Interviewer: The binder covers a largely helical surface of the Immunity protein 30 domain-containing protein from Paenibacillus, where tyrosines and aliphatic side chains lie among charged ones.

The target sequence is MELKEIMQLPDIMLKEKTEEYFIKYINYIEGKDKVSSLGVLESFSELADRHAYTYELLDDLLRKRVDNIVQTLWDPTSVELVDLYSSVVVNLNLKDCYELMRSSLTTRLNDDVRKIVEETIDEIGEEIELPYKMN

The starting minibinder, 66 residues long, is MTLREKANLAYEVLKKAKRVPGGRFTAEDYRIAQAALDEAAANSGDDEGQLIYIFVANATRRVERQ

What kind of evidence do we have?

Designer: The complexes are computed models, and every binding outcome is a prediction drawn from them, not a measurement. Each variant is compared with the reference, the best design up to that point.

Interviewer: What does R61V do in the binder's third helix?

Designer: The starting design has no reliable placement on the target, so Arg61 has no assignable partners. With valine, predicted affinity is lower. The placement stays uncertain, leaving no structural explanation.

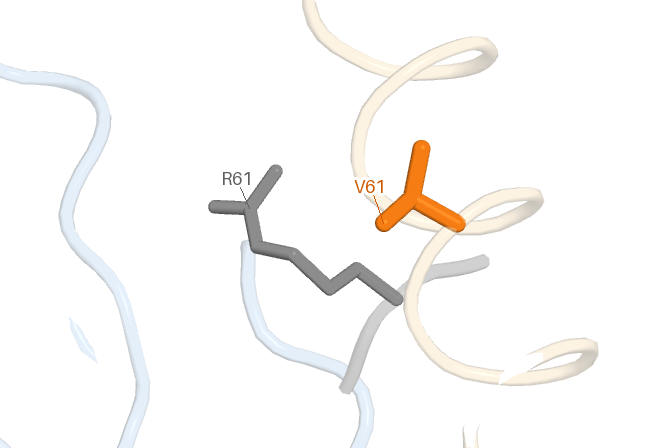
R61V, with the old binder overlaid on the new pose, shows the old side chain in gray and the new in orange, with no target residue (blue in other close-ups) near enough to draw. Dashes in these pictures mark polar contacts in a single prediction; the discussion ignores those that don't recur across predictions.

Interviewer: And R4Y, in the first helix?

Designer: The partners of binder Arg4 are equally unknown. The calculation disfavors tyrosine, and without a dependable pose I cannot say why.

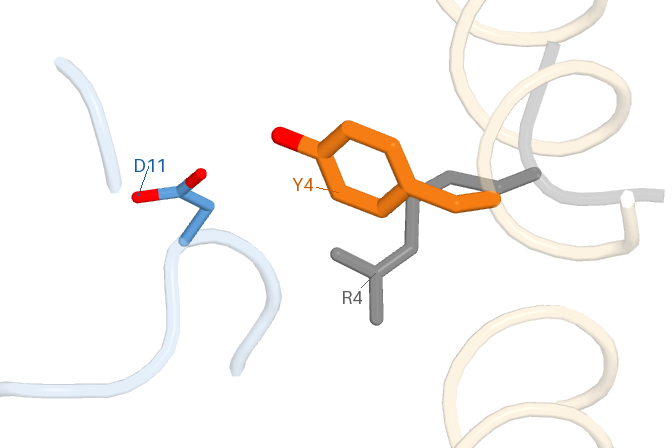
R4Y is shown near target Asp11, with the old binder overlaid on the new pose.

Interviewer: What about Y11D, further along that helix?

Designer: Binder Tyr11 cannot be placed against the target either. The modelled interaction gets weaker with aspartate, and the complex remains unresolved. The starting design is still the reference.

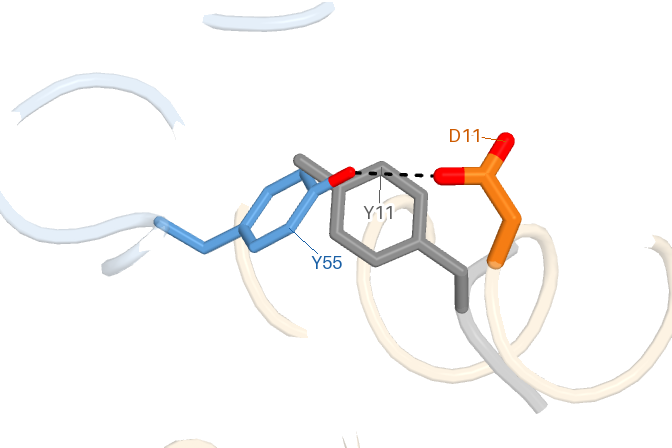
Y11D is shown near target Tyr55, with the old binder overlaid on the new pose.

Interviewer: Suppose that tyrosine loses only its hydroxyl, as in Y11F.

Designer: Predicted affinity is higher, and this variant becomes the reference. The binder now takes a defined position, with its Phe11 against target Ala52, Tyr53 and Tyr55. That patch probably prefers a nonpolar ring, which would also fit the aspartate result.

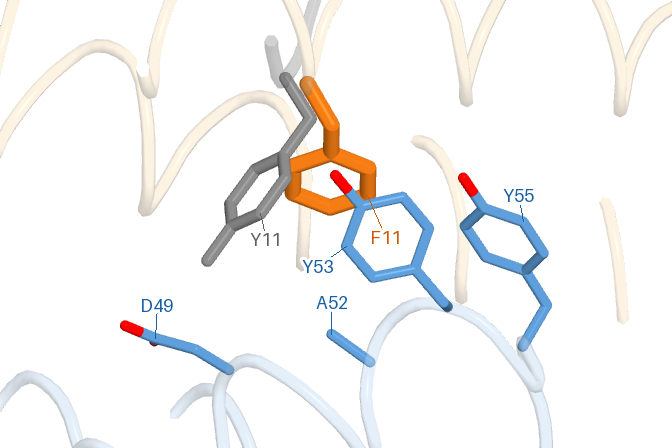
Y11F appears with target Asp49, Ala52, Tyr53 and Tyr55.

Interviewer: How does E12D fare, next door?

Designer: Binder Glu12 only grazes target Tyr53. Shortening it leaves predicted affinity about the same, so the reference keeps glutamate. Aspartate does form a hydrogen bond to that tyrosine, but such a bond may merely replace one with water.

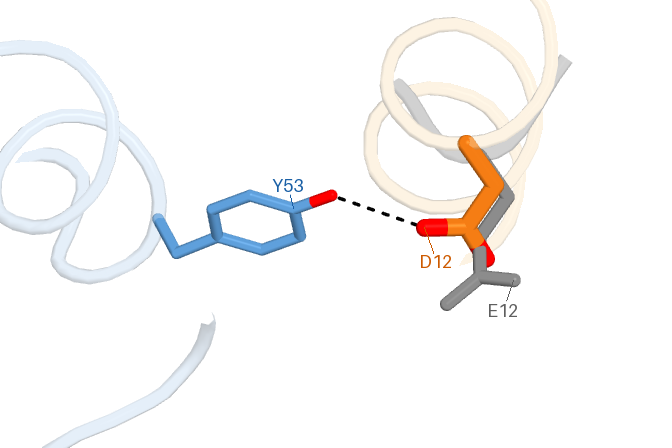
E12D is drawn beside target Tyr53.

Interviewer: What happens with D47L in the third helix?

Designer: Binder Asp47 rests against target Leu130. With leucine the modelled interaction gets stronger, and the substitution is carried forward. The new side chain meets target Leu57, plausibly a better partner for a hydrocarbon than for a charge. Elsewhere, binder Ile54 trades target Pro131 for Val90, binder Asn58 gains contact with target Ser87, and binder Asn8 loses a backbone hydrogen bond to target Tyr55.

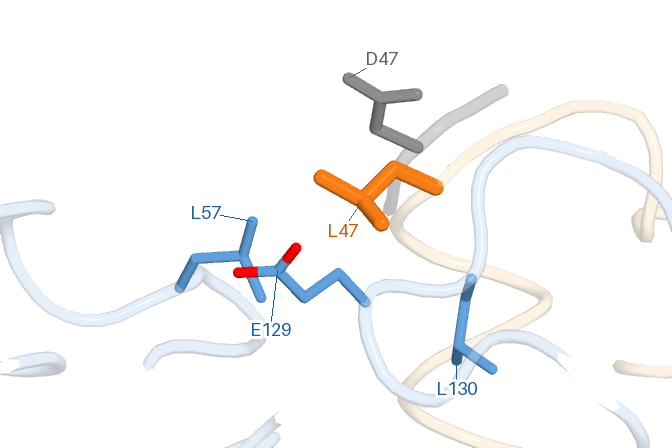
D47L appears with target Leu57, Glu129 and Leu130.

Interviewer: And the neighboring substitution, E48V?

Designer: Binder Glu48 makes only glancing contact with target Tyr55. Valine is strongly disfavored by the calculation. It brushes the same ring, but binder Gln50 loses its hydrogen bond to the backbone of target Tyr132, and binder Arg61 stops packing against target Glu123. The local contact does not explain so large an effect.

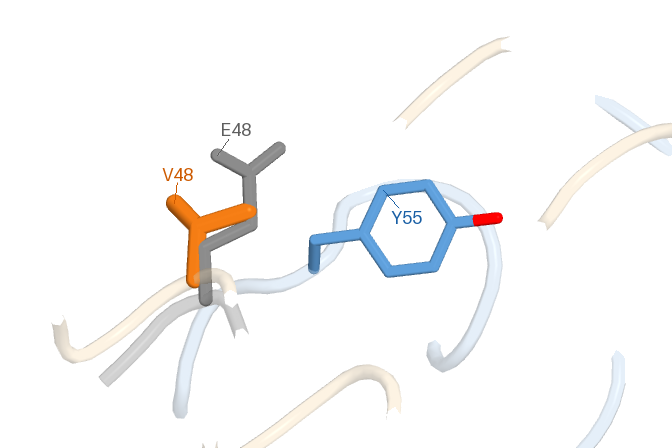
E48V is shown beside target Tyr55.

Interviewer: R65K exchanges one positive side chain for another. What follows?

Designer: Binder Arg65, near the end of the third helix, forms salt bridges with target Asp83 and Glu119 and lies against Ile116. Predicted affinity is far lower with lysine, and the binder can no longer be placed reliably. Arginine's broad guanidinium group can probably span those carboxylates in a way that lysine's amine cannot.

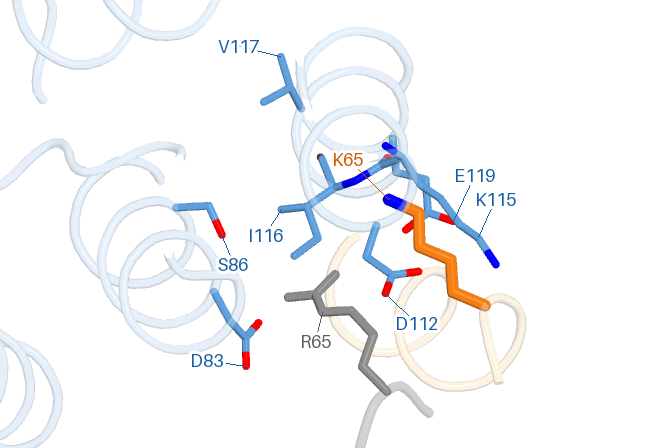
R65K is overlaid on the earlier pose, near target residues including Asp83, Ile116 and Glu119.

Interviewer: What does Q50K change?

Designer: Binder Gln50, in the third helix, hydrogen-bonds to the backbone of target Leu130 and Tyr132, and nestles against them, Pro131 and Met134. The modelled interaction gets much weaker. Lysine only skims target Pro131, while binder Asn58 loses contact with target Ser87 and binder Arg62 its hydrogen bond to target Ser45. A neutral amide seems better matched to this stretch of backbone.

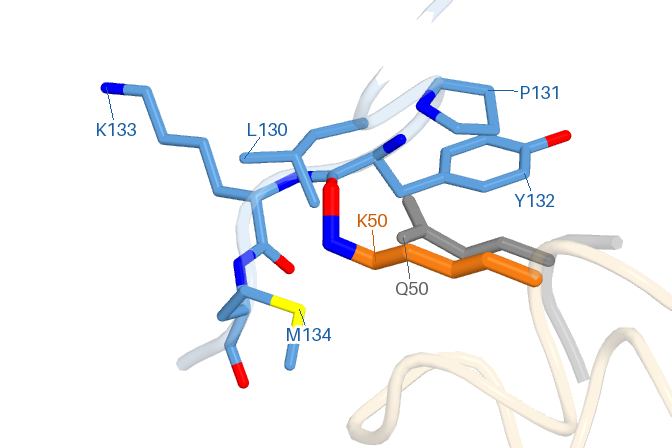
Q50K is drawn with the target segment from Leu130 to Met134.

Interviewer: How about E48D, which shortens the binder glutamate at the edge of target Tyr55?

Designer: Predicted affinity is far lower. Aspartate still just reaches that tyrosine, but binder Gln50 loses its packing and hydrogen bond with target Tyr132. Charge alone is evidently insufficient. Both aspartate and valine suit helices less well than glutamate, so they may disturb this part of the third helix.

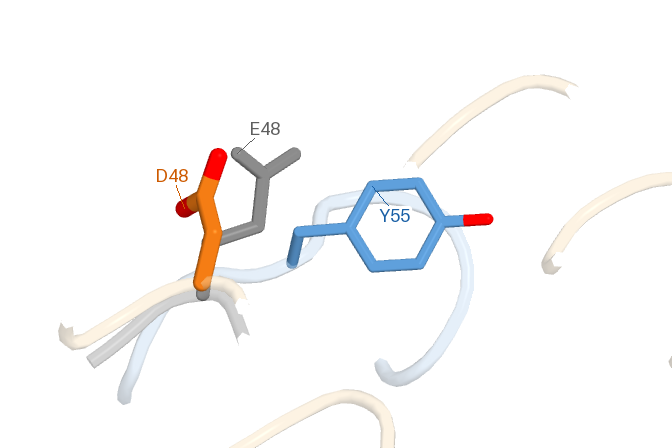
E48D appears next to target Tyr55.

Interviewer: What comes of F55Q, midway along that helix?

Designer: Binder Phe55 lies against target Ala52, Tyr55 and Asn91. Glutamine is strongly favored by the calculation and enters the reference. Of those partners it keeps only Asn91, but binder Phe11 gains packing on target Ala52, and target Tyr55 gains contact with binder Glu48 and a backbone hydrogen bond with binder Arg4. Binder Lys15 loses its packing on target Asp11, and binder Asn58 its hydrogen bonds to target Ser87. The bulky ring may have kept its neighbors from settling.

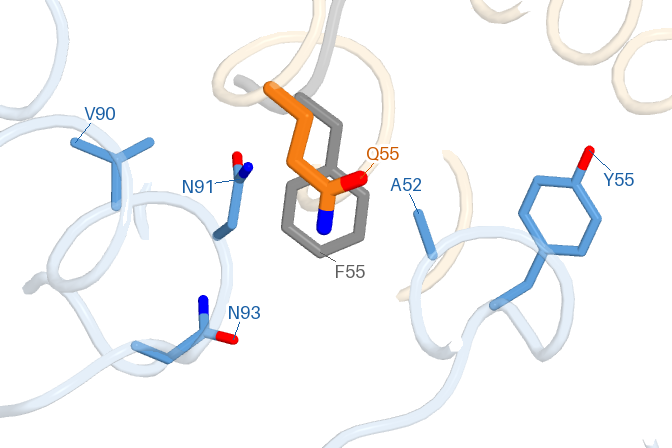
F55Q is shown among target Ala52, Tyr55, Val90, Asn91 and Asn93.

Interviewer: And if that glutamine, resting on target Asn91, becomes methionine in Q55M?

Designer: The modelled interaction gets far weaker. Methionine touches target Asn91 and Ala52, while binder Phe11 loses the latter. Hydrogen bonds also disappear from binder Arg4 to target Tyr55 and from binder Gln50 to target Tyr132. Like phenylalanine, methionine may compete for space that binder Phe11 fills better.

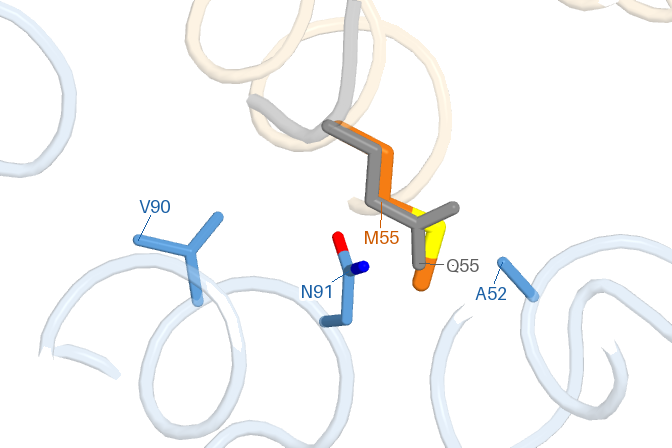
Q55M appears with target Ala52, Val90 and Asn91.

Interviewer: What is the picture for R61N?

Designer: In this reference, binder Arg61 forms a salt bridge with target Glu123, hydrogen-bonds to the backbone of target Glu119 and lies along both. Asparagine gives much lower predicted affinity and no trustworthy pose. It probably lacks the reach and charge for this acidic patch, as would the earlier valine.

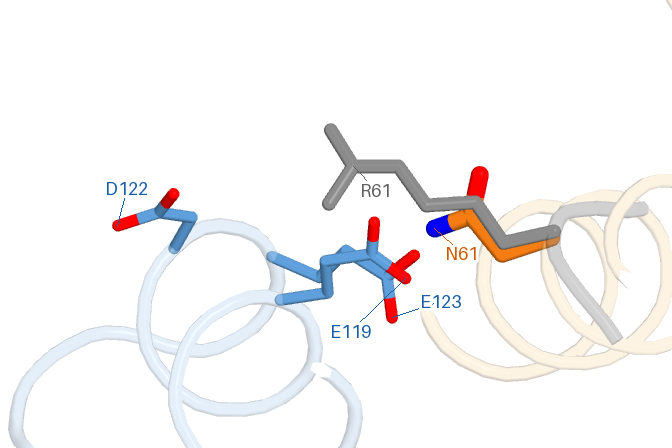
R61N is overlaid on the earlier pose beside target Glu119, Asp122 and Glu123.

Interviewer: How does L47E compare with the reference?

Designer: Binder Leu47 sits against target Leu57. The calculation heavily disfavors glutamate. It contacts target Leu130 instead, as the original aspartate does, and binder Ser44 parts from target Met134. Both acids miss target Leu57, which suggests that this contact needs a nonpolar side chain.

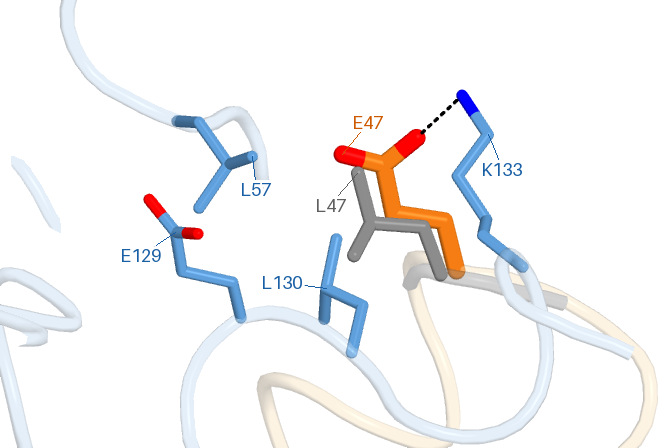
L47E is drawn with target Leu57, Glu129, Leu130 and Lys133.

Interviewer: Back in the first helix, what about N8T?

Designer: Binder Asn8 leans on target Tyr53 and hydrogen-bonds to Tyr55. Predicted affinity is much lower with threonine, which keeps the packing but not the bond. Binder Phe11 also loses target Tyr55, and binder Ser44 loses target Met134. Threonine's hydroxyl may not reach as far as the amide.

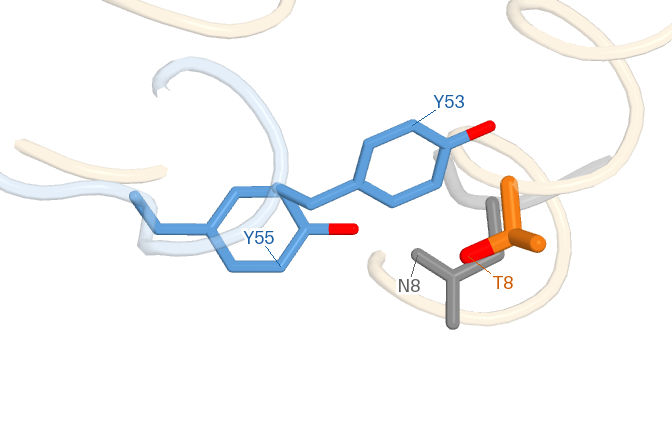
N8T is shown with target Tyr53 and Tyr55.

Interviewer: L47I replaces the binder leucine on target Leu57 with its isomer. What is the result?

Designer: The modelled interaction gets weaker, so leucine stays. Isoleucine still reaches target Leu57, but packing is lost between binder Ser44 and target Met134, and between binder Gln50 and target Tyr132. Branching closer to the backbone may alter how the helix sits.

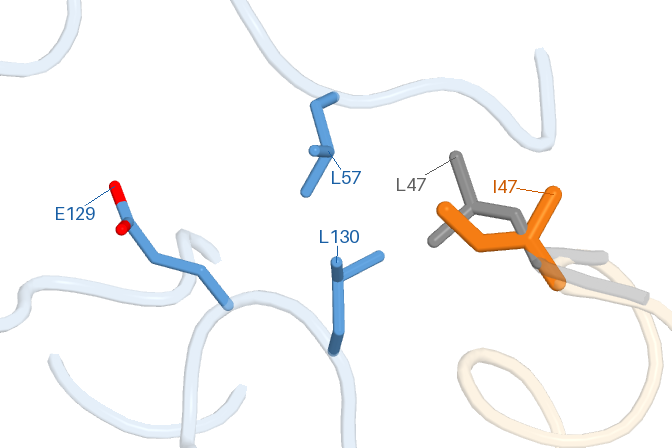
L47I appears near target Leu57, Glu129 and Leu130.

Interviewer: And Q50R?

Designer: Here binder Gln50 touches target Pro131 and Tyr132 and hydrogen-bonds to the latter's backbone. Arginine is sharply disfavored by the calculation. It lies against target Leu130 instead, while binder Ser44 loses target Met134 and binder Leu51 loses target Tyr55. As with lysine, a long positive side chain appears to fit poorly.

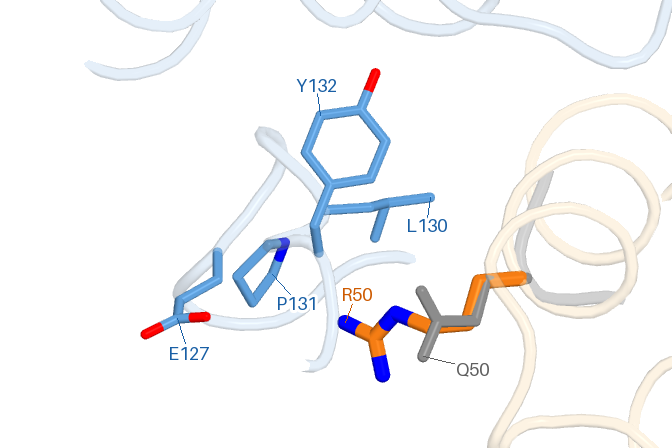
Q50R is drawn with target Glu127, Leu130, Pro131 and Tyr132.

Interviewer: What does F25L do, in a binder loop?

Designer: Binder Phe25 has no persistent contact with the target. Predicted affinity is higher with leucine, and the variant becomes the reference. Leucine has no lasting target partner either. Binder Lys18 switches its salt bridge from target Asp49 to Asp83, binder Asn58 gains a hydrogen bond to target Ser86, and binder Ser44 loses target Met134. The effect is presumably indirect, perhaps through the binder's own packing.

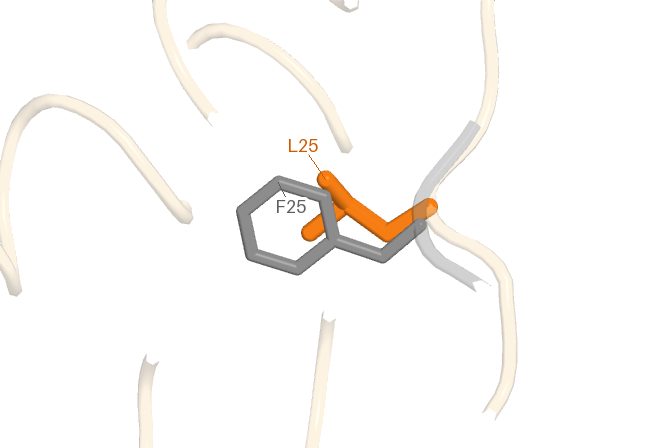
F25L is shown with no target residue close enough to draw.

Interviewer: Which design comes out best overall?

Designer: The one carrying Y11F, F25L, D47L and F55Q. Its predicted affinity is far higher than the starting design's, and its interface is modelled with confidence.

Its sequence is MTLREKANLAFEVLKKAKRVPGGRLTAEDYRIAQAALDEAAANSGDLEGQLIYIQVANATRRVERQ

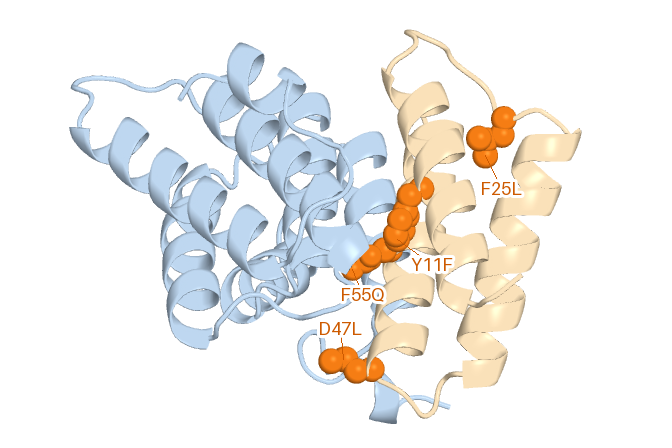
The whole final complex shows the target in pale blue and the binder in pale orange, with side chains that differ from the start as orange spheres.

Interviewer: So what does this target want from a binder?

Designer: The predictions favor nonpolar packing framed by well-fitted polar groups, supplied by the binder's first and third helices. Around target Tyr53 and Tyr55, they favor the plain aromatic ring of binder Phe11 and the hydrogen-bonding amide of binder Asn8. Target Leu57 is best met by binder Leu47. Neutral glutamines suit binder positions 50 and 55, beside target Pro131 and Asn91 respectively. The acidic patch of target Asp83, Glu119 and Glu123 calls for arginines at binder positions 61 and 65. Binder Glu48 and Leu25 are also preferred, for reasons their direct contacts leave unclear.

On the binder, the calculations argue against acids at positions 11 and 47, long positive side chains at 50, and large nonpolar ones at 55. They also disfavor seemingly mild exchanges, such as isoleucine at 47, aspartate at 48 and lysine at 65, which suggests that length and shape matter here alongside charge and polarity.